# Mutating a nanobody against ZapA

The starting design is a nanobody modelled against a largely helical surface of the cell division protein ZapA from Bacteroidales. All structures and outcomes here are computed predictions, and none comes from an experiment.

Target sequence: MDNSQTHMADSNKLVIQLRIGSQMHTISVQRSQEEIYRKAAKLINDKLGRYAQTYPNQTIEKYMSISILDFAVQALQLEQVQNTAPFVASMEALTSEIEDTLKKEDD

Starting nanobody: EVQLVESGGGLVQTGGSLRLSCTASGSISNFFSMGWYRQVPGTQYELVAGIASFGYIEYEDSVKGRFTISRDNAKNTLYLQMNSLKPEDTGMYYCAGLLNDGEGPSWGQGTQVTVSS

Co-folded model of the target and the binder:
Amino acid sequence: MDNSQTHMADSNKLVIQLRIGSQMHTISVQRSQEEIYRKAAKLINDKLGRYAQTYPNQTIEKYMSISILDFAVQALQLEQVQNTAPFVASMEALTSEIEDTLKKEDD
Amino acid sequence: EVQLVESGGGLVQTGGSLRLSCTASGSISNFFSMGWYRQVPGTQYELVAGIASFGYIEYEDSVKGRFTISRDNAKNTLYLQMNSLKPEDTGMYYCAGLLNDGEGPSWGQGTQVTVSS
């Protein structure tokens, strides 16, 4: 029975356990983010298993290293795409504005 | 289901070269990883060379410096360039891959490589 000593802000948090390989991790997450954390743990474990199938007879440390590199490369590639997209959109908008200005001068 | 078909095996003298090809019936960009595996009669399968979709490459120690794995996404083909071949490289060579969709592995039917002294 809770006696109202807890603030409502805590109701949006969950403490979950995620298994990565053979290790358990306890983490506090927003309720809205629980699914993405569970999916992340699943993706990591799937990648560990797939690298063990591809490169058998290696240590778990090696499979972790390959998996970390794989995720890090993917993250940096996504960051580059996100940083380029706003620039390209701005350049297209500027180009269109310049063309409109040039057309008005001809009148 | 993606099918893998190997070609390029044959008989070659010690010191010679062969290039194996593995052509997929679908896009090889859909593979998490691909590799070449070999079996000499009476032994277990062993990885010869593997490549992950993000570019990580691993070779068996005995082929390092002699074999090169590569891929051509436009042709949906995985390659193994085998140089300085030795009699102990003799065996059946298989192409295999793990699809991103979690089914796997897909295996080819194999291509024989025979290195004569």
């Amino acid at each position: 029975m809770d006696n109202s000593q807890t603030h409502m802000a805590d109701s949006n948090k969950l403490v979950i356990q995620l298994r990565i390989g053979s290790q358990m991790h306890t983490i506090s997450v927003q309720r809205s983010q629980e699914e993405i954390y569970r999916k992340a743990a699943k993706l990591i474990n799937d990648k560990l298993g797939r690298y063990a199938q591809t490169y058998p007879n290696q240590t778990i440390e090696k499979y972790m290293s390959i998996s970390i590199l794989d995720f890090a490369v993917q993250a940096l590639q996504l960051e580059q795409v996100q940083n380029t997209a706003p620039f390209v959109a701005s350049m297209e908008a500027l180009t269109s504005e310049i063309e409109d200005t040039l057309k008005k001068e001809d009148d | 289901e993606v099918q893998l078909v190997e070609s390029g095996g044959g008989l070659v003298q010690t010191g010679g070269s062969l290039r194996l090809s593995c052509t997929a019936s679908g896009s090889i960009s859909n593979f998490f990883s691909m590799g070449w595996y070999r079996q000499v009669p009476g032994t277990q399968y062993e990885l010869v060379a593997g490549i992950a979709s993000f570019g990580y490459i691993e070779y068996e120690d005995s082929v390092k410096g002699r074999f090169t794995i590569s891929r051509d996404n436009a042709k949906n083909t995985l390659y193994l360039q085998m140089n300085s071949l030795k009699p102990e490289d003799t065996g059946m060579y298989y192409c295999a891959g793990l699809l991103n969709d979690g089914e796997g592995p897909s295996w080819g039917q194999g291509t024989q490589v025979t290195v004569s002294s």

Residues are numbered sequentially along each chain, not by an antibody scheme. All three binding loops (CDRs) reach the target. In CDR1, Phe32 lies against target Lys47, Arg50 and Tyr51, while Ser33 hydrogen-bonds to target Thr54. CDR2 gathers around target Tyr55 and sets Phe54 against target Tyr51, Ile66, Leu69 and Asp70. The CDR3 backbone hydrogen-bonds to target Arg50. From the framework, Tyr37 bonds to the backbone of target Thr54, and Leu47 touches target Tyr55.

Each variant mutates the best nanobody so far, called the baseline, and is compared with it.

## Ser53 to Gly

Q: Ser53 in CDR2 has no stable contact with the target. What happens when it becomes Gly?

A: The mutation is predicted to be advantageous and enters the baseline. Gly53 makes no stable contact either, so contacts do not explain the gain. Glycine's backbone freedom may help the loop settle.

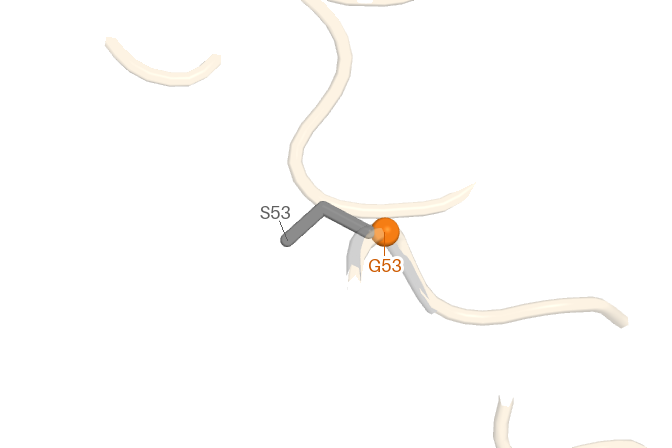
Ser53 to Gly, with the old side chain gray and the new orange; target residues, blue in close-ups, are too distant to appear here. Throughout, dashed lines are the polar contacts of just the one model drawn; some don't hold up in repeat predictions, and the text doesn't count them.

## Pro105 to Met

Q: Pro105 in CDR3 only grazes target Gln53. How does Met fare there?

A: The modelled interface improves, and Met105 is carried forward. It too only brushes target Gln53, leaving the cause unclear. Removing proline's ring might relax the end of the loop.

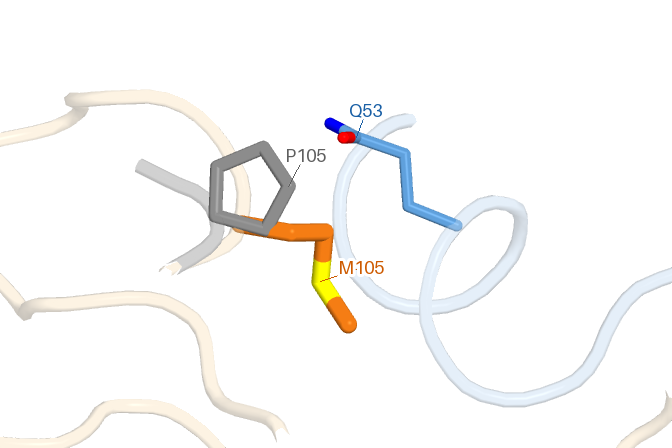
Pro105 to Met, beside target Gln53.

## Phe32 to Tyr and Ala52 to Leu

Q: Phe32 rests on target Lys47, Arg50 and Tyr51. Ala52 in CDR2 touches target Tyr51 and bonds through its backbone to target Tyr55. What if they become Tyr and Leu?

A: Predicted affinity decreases, so the baseline stands. Tyr32 hydrogen-bonds to target Lys47. Leu52 touches both target tyrosines but lacks the backbone bond, and binder Phe54 leaves target Tyr51. Crowding is plausible, though this variant cannot separate the two mutations.

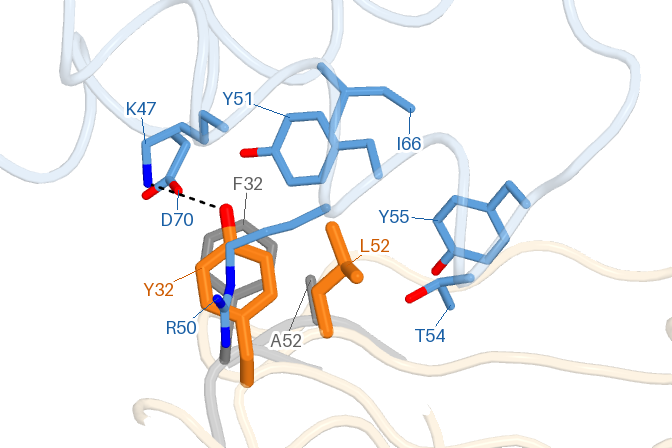
Phe32 to Tyr and Ala52 to Leu, among target residues including Lys47, Tyr51 and Tyr55.

## Ser33 to Ala

Q: Ser33 touches target Thr54 and hydrogen-bonds to it. What follows when Ala removes the hydroxyl?

A: The change is predicted to be tolerated, without a gain, and Ser33 stays. Ala33 still touches target Thr54, but the bond goes and several CDR2 contacts are lost. New packing by binder Leu98 and Met105 around target Gln53 and Thr54 may compensate.

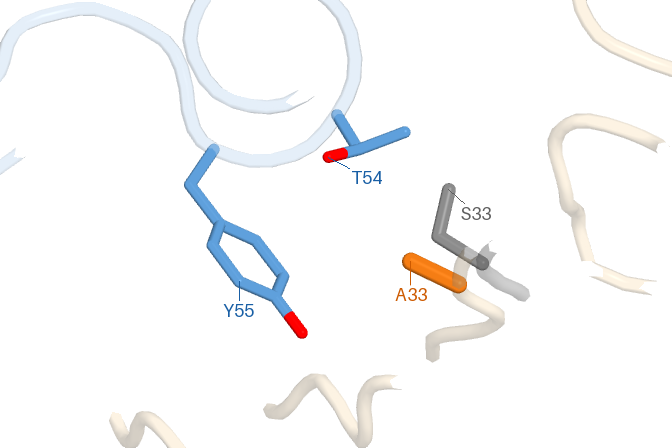
Ser33 to Ala, with target Thr54 and Tyr55.

## Phe32 to Ile

Q: The ring of Phe32 meets target Lys47, Arg50 and Tyr51. How does Ile, also hydrophobic, compare?

A: It is predicted to be severely damaging and is dropped. No reliable placement of the nanobody emerges, so there are no contacts to read. A flat ring probably fits against the target's tyrosine and long basic side chains in a way that branched Ile cannot.

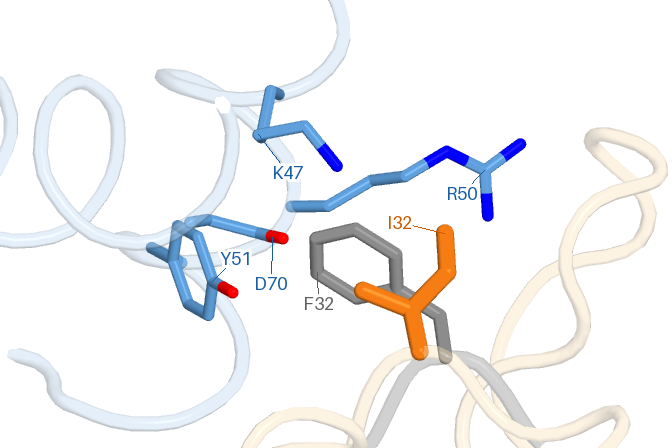
Phe32 to Ile, with target Lys47, Arg50, Tyr51 and Asp70.

## Phe54 to Ile and Leu99 to Ala

Q: Phe54 covers target Tyr51, Ile66, Leu69 and Asp70, while Leu99 in CDR3 offers its backbone to target Arg50. What do Ile and Ala do in their places?

A: The modelled interface deteriorates, and neither is kept. Ile54 reaches only target Leu69 and Asp70, whereas Ala99 preserves the backbone bond. The missing ring is the likelier cause, although the mutations are not tested separately.

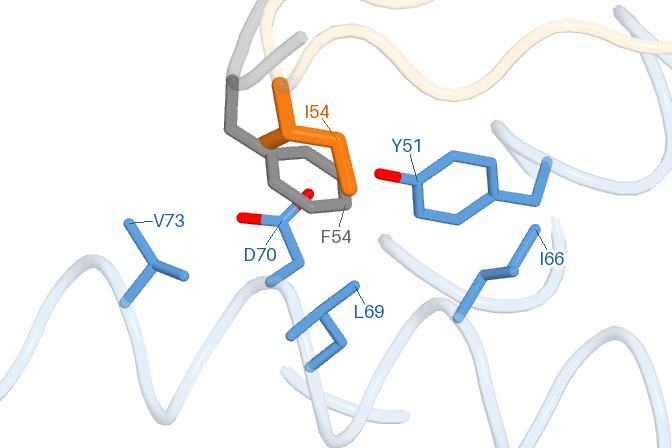
Phe54 to Ile, with target Tyr51, Ile66, Leu69, Asp70 and Val73.

## Glu58 to Ile and Gly102 to Ala

Q: Glu58 in CDR2 touches target Tyr55 and forms a salt bridge with target Lys62. Gly102 in CDR3 skims target Arg50. What if they become Ile and Ala?

A: Predicted affinity increases, and both join the baseline. Ile58 gives up the salt bridge and lies against target Tyr55 and Gln58, while the Ala102 backbone bonds to target Arg50. Nearby, binder Glu103 gains a backbone bond to target Gln53, and binder Leu98 and Met105 add packing. Binder Phe54 loses target Tyr51, and binder Tyr56 loses target Tyr55. Nonpolar packing or a better seated CDR3 could outweigh those losses, but neither mutation can be credited alone.

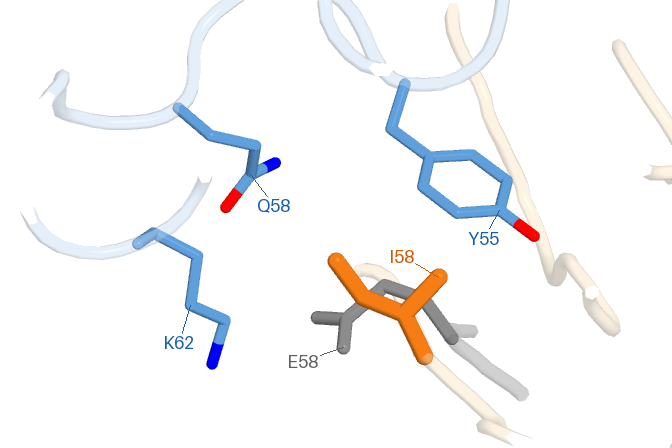
Glu58 to Ile, with target Tyr55, Gln58 and Lys62.

## Gly50 to Asp

Q: Gly50 in CDR2 makes only glancing contact with target Tyr55. What is the effect of Asp?

A: Asp is predicted to be harmful, so Gly50 remains. Asp50 scarcely reaches target Thr54, binder Ala52 loses its bond to target Tyr55, and binder Met105 loses its packing. A side chain here may disturb how the target's tyrosine sits against CDR2.

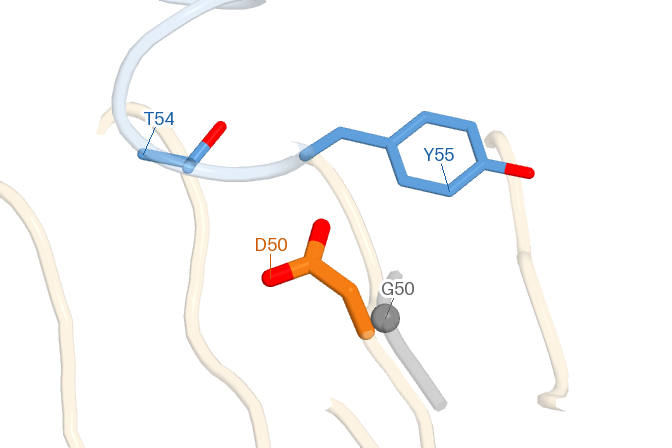
Gly50 to Asp, with target Thr54 and Tyr55.

## Leu98 to Phe

Q: Leu98 in CDR3 now sits against target Arg50 and Thr54. How does the larger Phe do?

A: Predicted affinity decreases, and Leu98 is retained. Phe98 touches target Arg50 and Gln53, but binder Glu103 loses its backbone bond and binder Met105 its packing. The ring seems to take up room that its loop neighbours need.

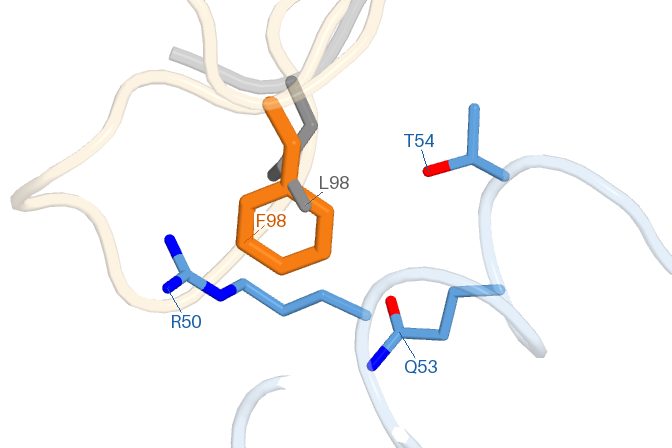
Leu98 to Phe, with target Arg50, Gln53 and Thr54.

## Ala52 to Asn

Q: Ala52 contacts target Tyr51, with its backbone bonded to target Tyr55. What does the polar Asn bring?

A: The modelled interface deteriorates sharply, and the variant is set aside. The complex has no trustworthy arrangement to inspect. Together with the earlier Leu52 variant, this suggests a space suited to a very small side chain.

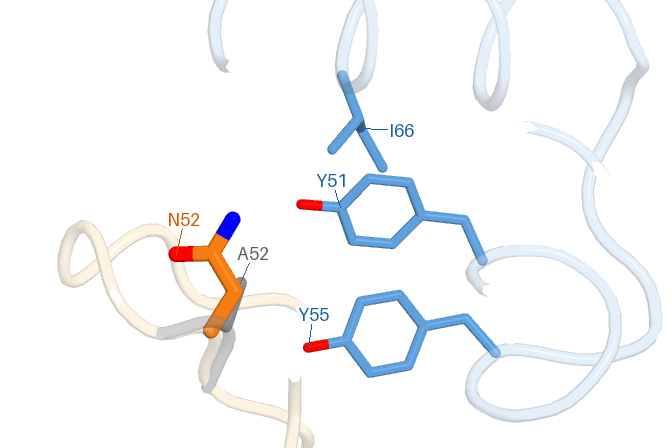
Ala52 to Asn, laid onto the baseline's pose, with target Tyr51, Tyr55 and Ile66.

## Met105 to Leu

Q: Met105 now lies along target Gln53 and Thr54. What happens with Leu?

A: The swap is predicted to be damaging and is not adopted. Leu105 touches the same residues, so the contacts offer no explanation. Flexible, unbranched Met may follow this surface more closely.

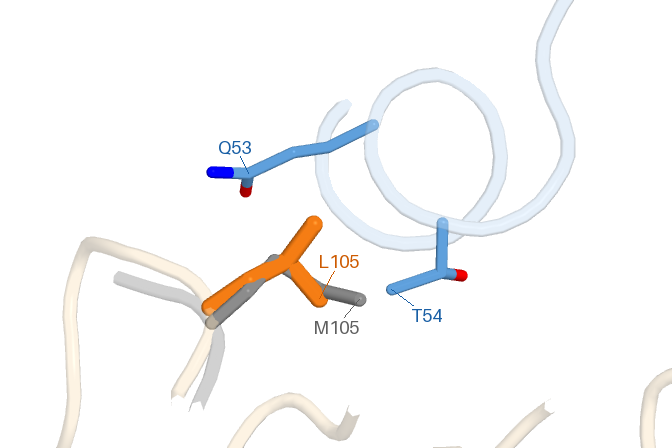
Met105 to Leu, with target Gln53 and Thr54.

## Phe32 to Tyr and Ser33 to Gly

Q: Phe32 contacts target Lys47, Arg50 and Tyr51. Ser33 bonds to target Thr54 and now also touches target Tyr55. How do Tyr and Gly fare together?

A: The pair is predicted to be harmful, leaving the baseline unchanged. Tyr32 keeps only target Arg50, and Gly33 hardly meets the target. Binder Met34 gains a backbone bond to target Tyr55, while binder Leu98 loses target Thr54. CDR1 may have shifted through either mutation or both.

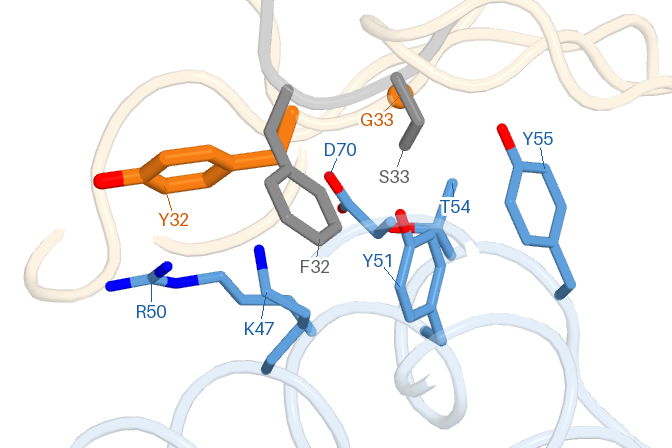
Phe32 to Tyr and Ser33 to Gly, among target residues including Arg50, Thr54 and Tyr55.

## Gly50 to Ile

Q: Gly50 lies just within reach of target Tyr55. What does a hydrophobic Ile do there?

A: Predicted affinity decreases greatly, and Gly50 stays. Ile50 does press against target Tyr55, but binder Ala52 loses its bond to that residue and binder Ile58 leaves target Gln58. Since Asp breaks the same bond, the likely problem is bulk of either kind.

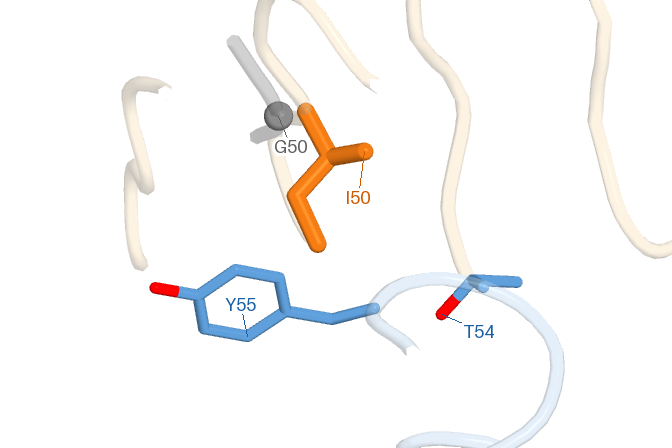
Gly50 to Ile, with target Thr54 and Tyr55.

## Leu98 to Asp

Q: Leu98 touches target Thr54 and the positively charged target Arg50. What if it becomes a negatively charged Asp?

A: The modelled interface deteriorates, so Asp is dropped. Asp98 forms a salt bridge with target Arg50, but the backbones of binder Asn100 and Ala102 let go of that arginine, and binder Glu103 releases target Gln53. The charge pair apparently competes with the loop's own hydrogen bonds.

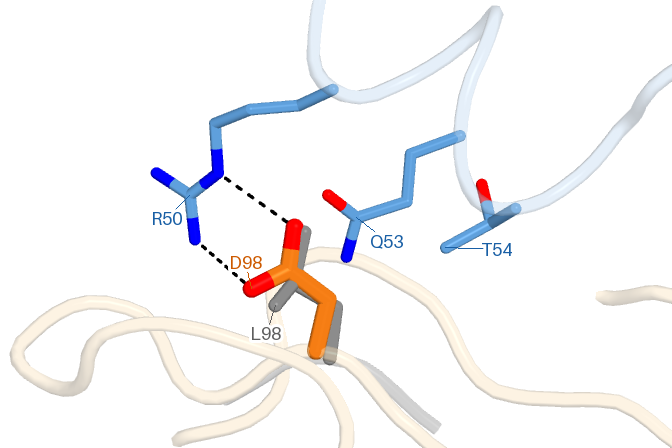
Leu98 to Asp, with target Arg50, Gln53 and Thr54.

## Glu103 to Gln

Q: Glu103 in CDR3 bonds through its backbone to target Gln53. What comes of neutralizing it to Gln?

A: This is predicted to be harmless but brings no advantage, and Glu103 remains. The bond persists, probably because it does not depend on the side chain's charge.

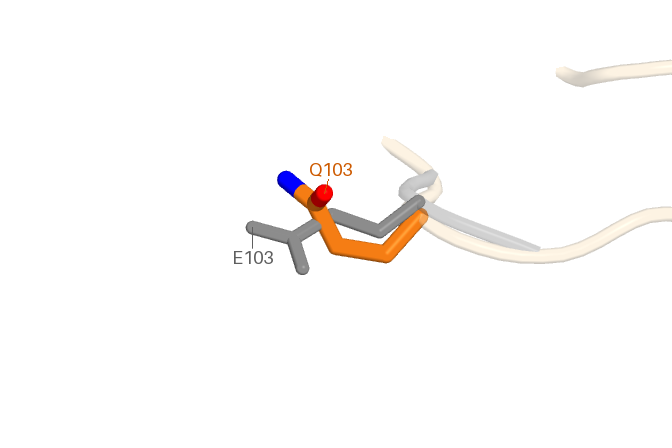
Glu103 to Gln, with no target residue near enough to draw.

## Phe54 to Asn

Q: Phe54 now rests on target Ile66, Leu69 and Asp70. How does Asn compare?

A: Asn is predicted to be highly damaging and is discarded. The nanobody cannot be placed with confidence. A small polar amide is presumably a poor cover for the target's nonpolar Ile66 and Leu69.

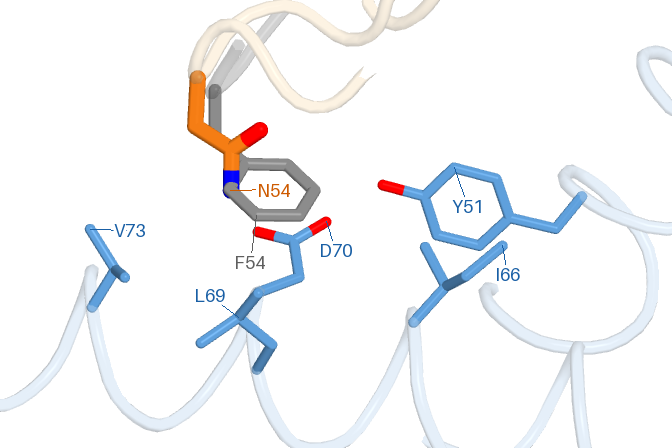
Phe54 to Asn, laid onto the baseline's pose, near target residues including Ile66, Leu69 and Asp70.

## Ser29 to Thr and Glu103 to Asp

Q: Ser29 in CDR1 has no lasting target contact, and Glu103 meets target Gln53 through its backbone. What do Thr and Asp change?

A: Predicted affinity is essentially unchanged, and neither is carried forward. Thr29 finds no lasting contact, and Asp103 keeps the backbone bond. Both side chains appear peripheral to the interface.

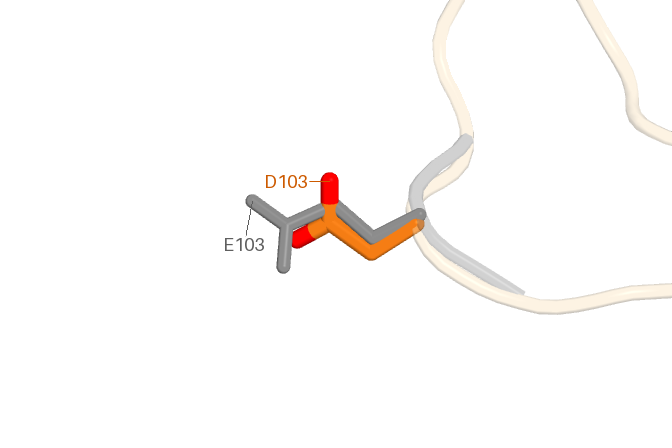
Glu103 to Asp, with no target residue close enough to show.

## Phe32 to Tyr

Q: Phe32 sits against target Lys47, Arg50 and Tyr51. What does Tyr do with no accompanying mutation?

A: On its own it is predicted to be harmful, so Phe32 stays. Tyr32 keeps target Arg50 and Tyr51 and trades packing against target Lys47 for a hydrogen bond. That bond may not repay the cost of taking the hydroxyl out of water. Tyr32 could therefore account for some or all of the decline in both earlier pairs.

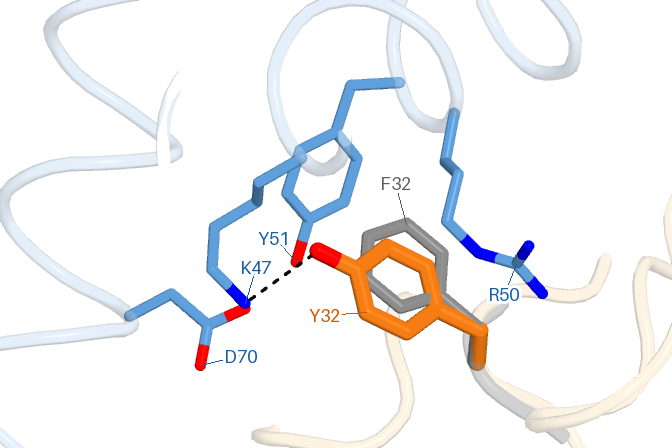
Phe32 to Tyr, with target Lys47, Arg50, Tyr51 and Asp70.

## Phe54 to Leu

Q: Phe54 spans target Ile66, Leu69 and Asp70. What happens with Leu, another nonpolar residue?

A: The modelled interface deteriorates greatly, and the baseline holds. Leu54 retains only target Asp70, and binder Met105 slips off target Gln53. Alongside the Ile and Asn variants, this suggests that the patch needs the ring's breadth as well as its nonpolar character.

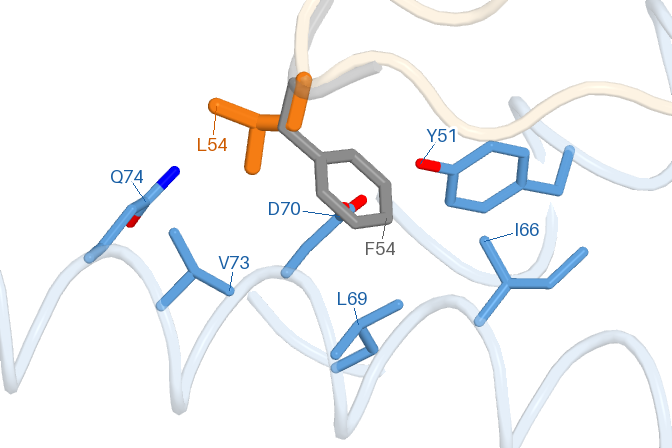
Phe54 to Leu, near target residues including Ile66, Leu69 and Asp70.

## The resulting design

The best design combines Ser53 to Gly, Glu58 to Ile, Gly102 to Ala and Pro105 to Met. It is predicted to be far better than the start, and its interface is modelled with moderate confidence.

Final nanobody: EVQLVESGGGLVQTGGSLRLSCTASGSISNFFSMGWYRQVPGTQYELVAGIAGFGYIIYEDSVKGRFTISRDNAKNTLYLQMNSLKPEDTGMYYCAGLLNDAEGMSWGQGTQVTVSS

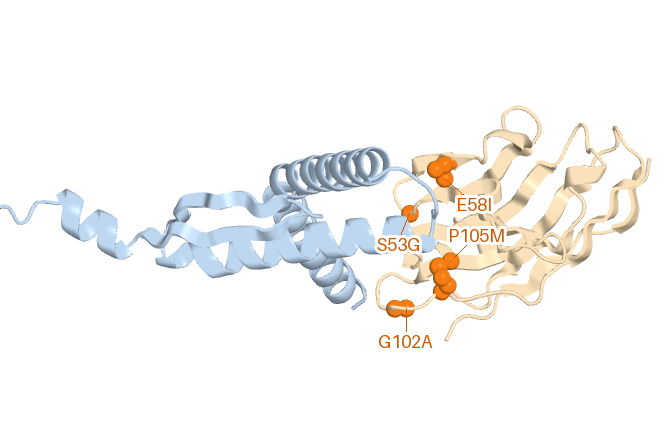
The whole final complex, with the target pale blue, the binder pale orange and side chains that differ from the start as orange spheres.

## What this target wants from a binder

The predictions favor two phenylalanine anchors on the binder: Phe32 against target Lys47, Arg50 and Tyr51, and Phe54 against target Ile66, Leu69 and Asp70. Every variant replacing either fares worse, even with a close relative such as Tyr or Leu.

Around target Thr54 and Tyr55, they favor small binder residues: Gly50, Ala52, and Ser or Ala at position 33. These probably let target Tyr55 reach the backbone of binder Ile51 and Ala52. Binder Gly53 helps without a stable contact, and Ile58, tested only alongside Ala102, provides nonpolar packing beside target Tyr55.

In CDR3, they favor backbone hydrogen bonds from Leu99, Asn100 and Ala102 to target Arg50, and from position 103 to target Gln53, flanked by the packing of binder Leu98 and Met105. Binder position 103 accepts Glu, Gln or Asp.

The changes to avoid in the binder are added bulk at positions 50 and 52, loss of either anchor, Phe or Asp at 98, and Leu at 105. A new hydrogen bond or salt bridge is no guarantee of higher predicted affinity when it displaces contacts already in place.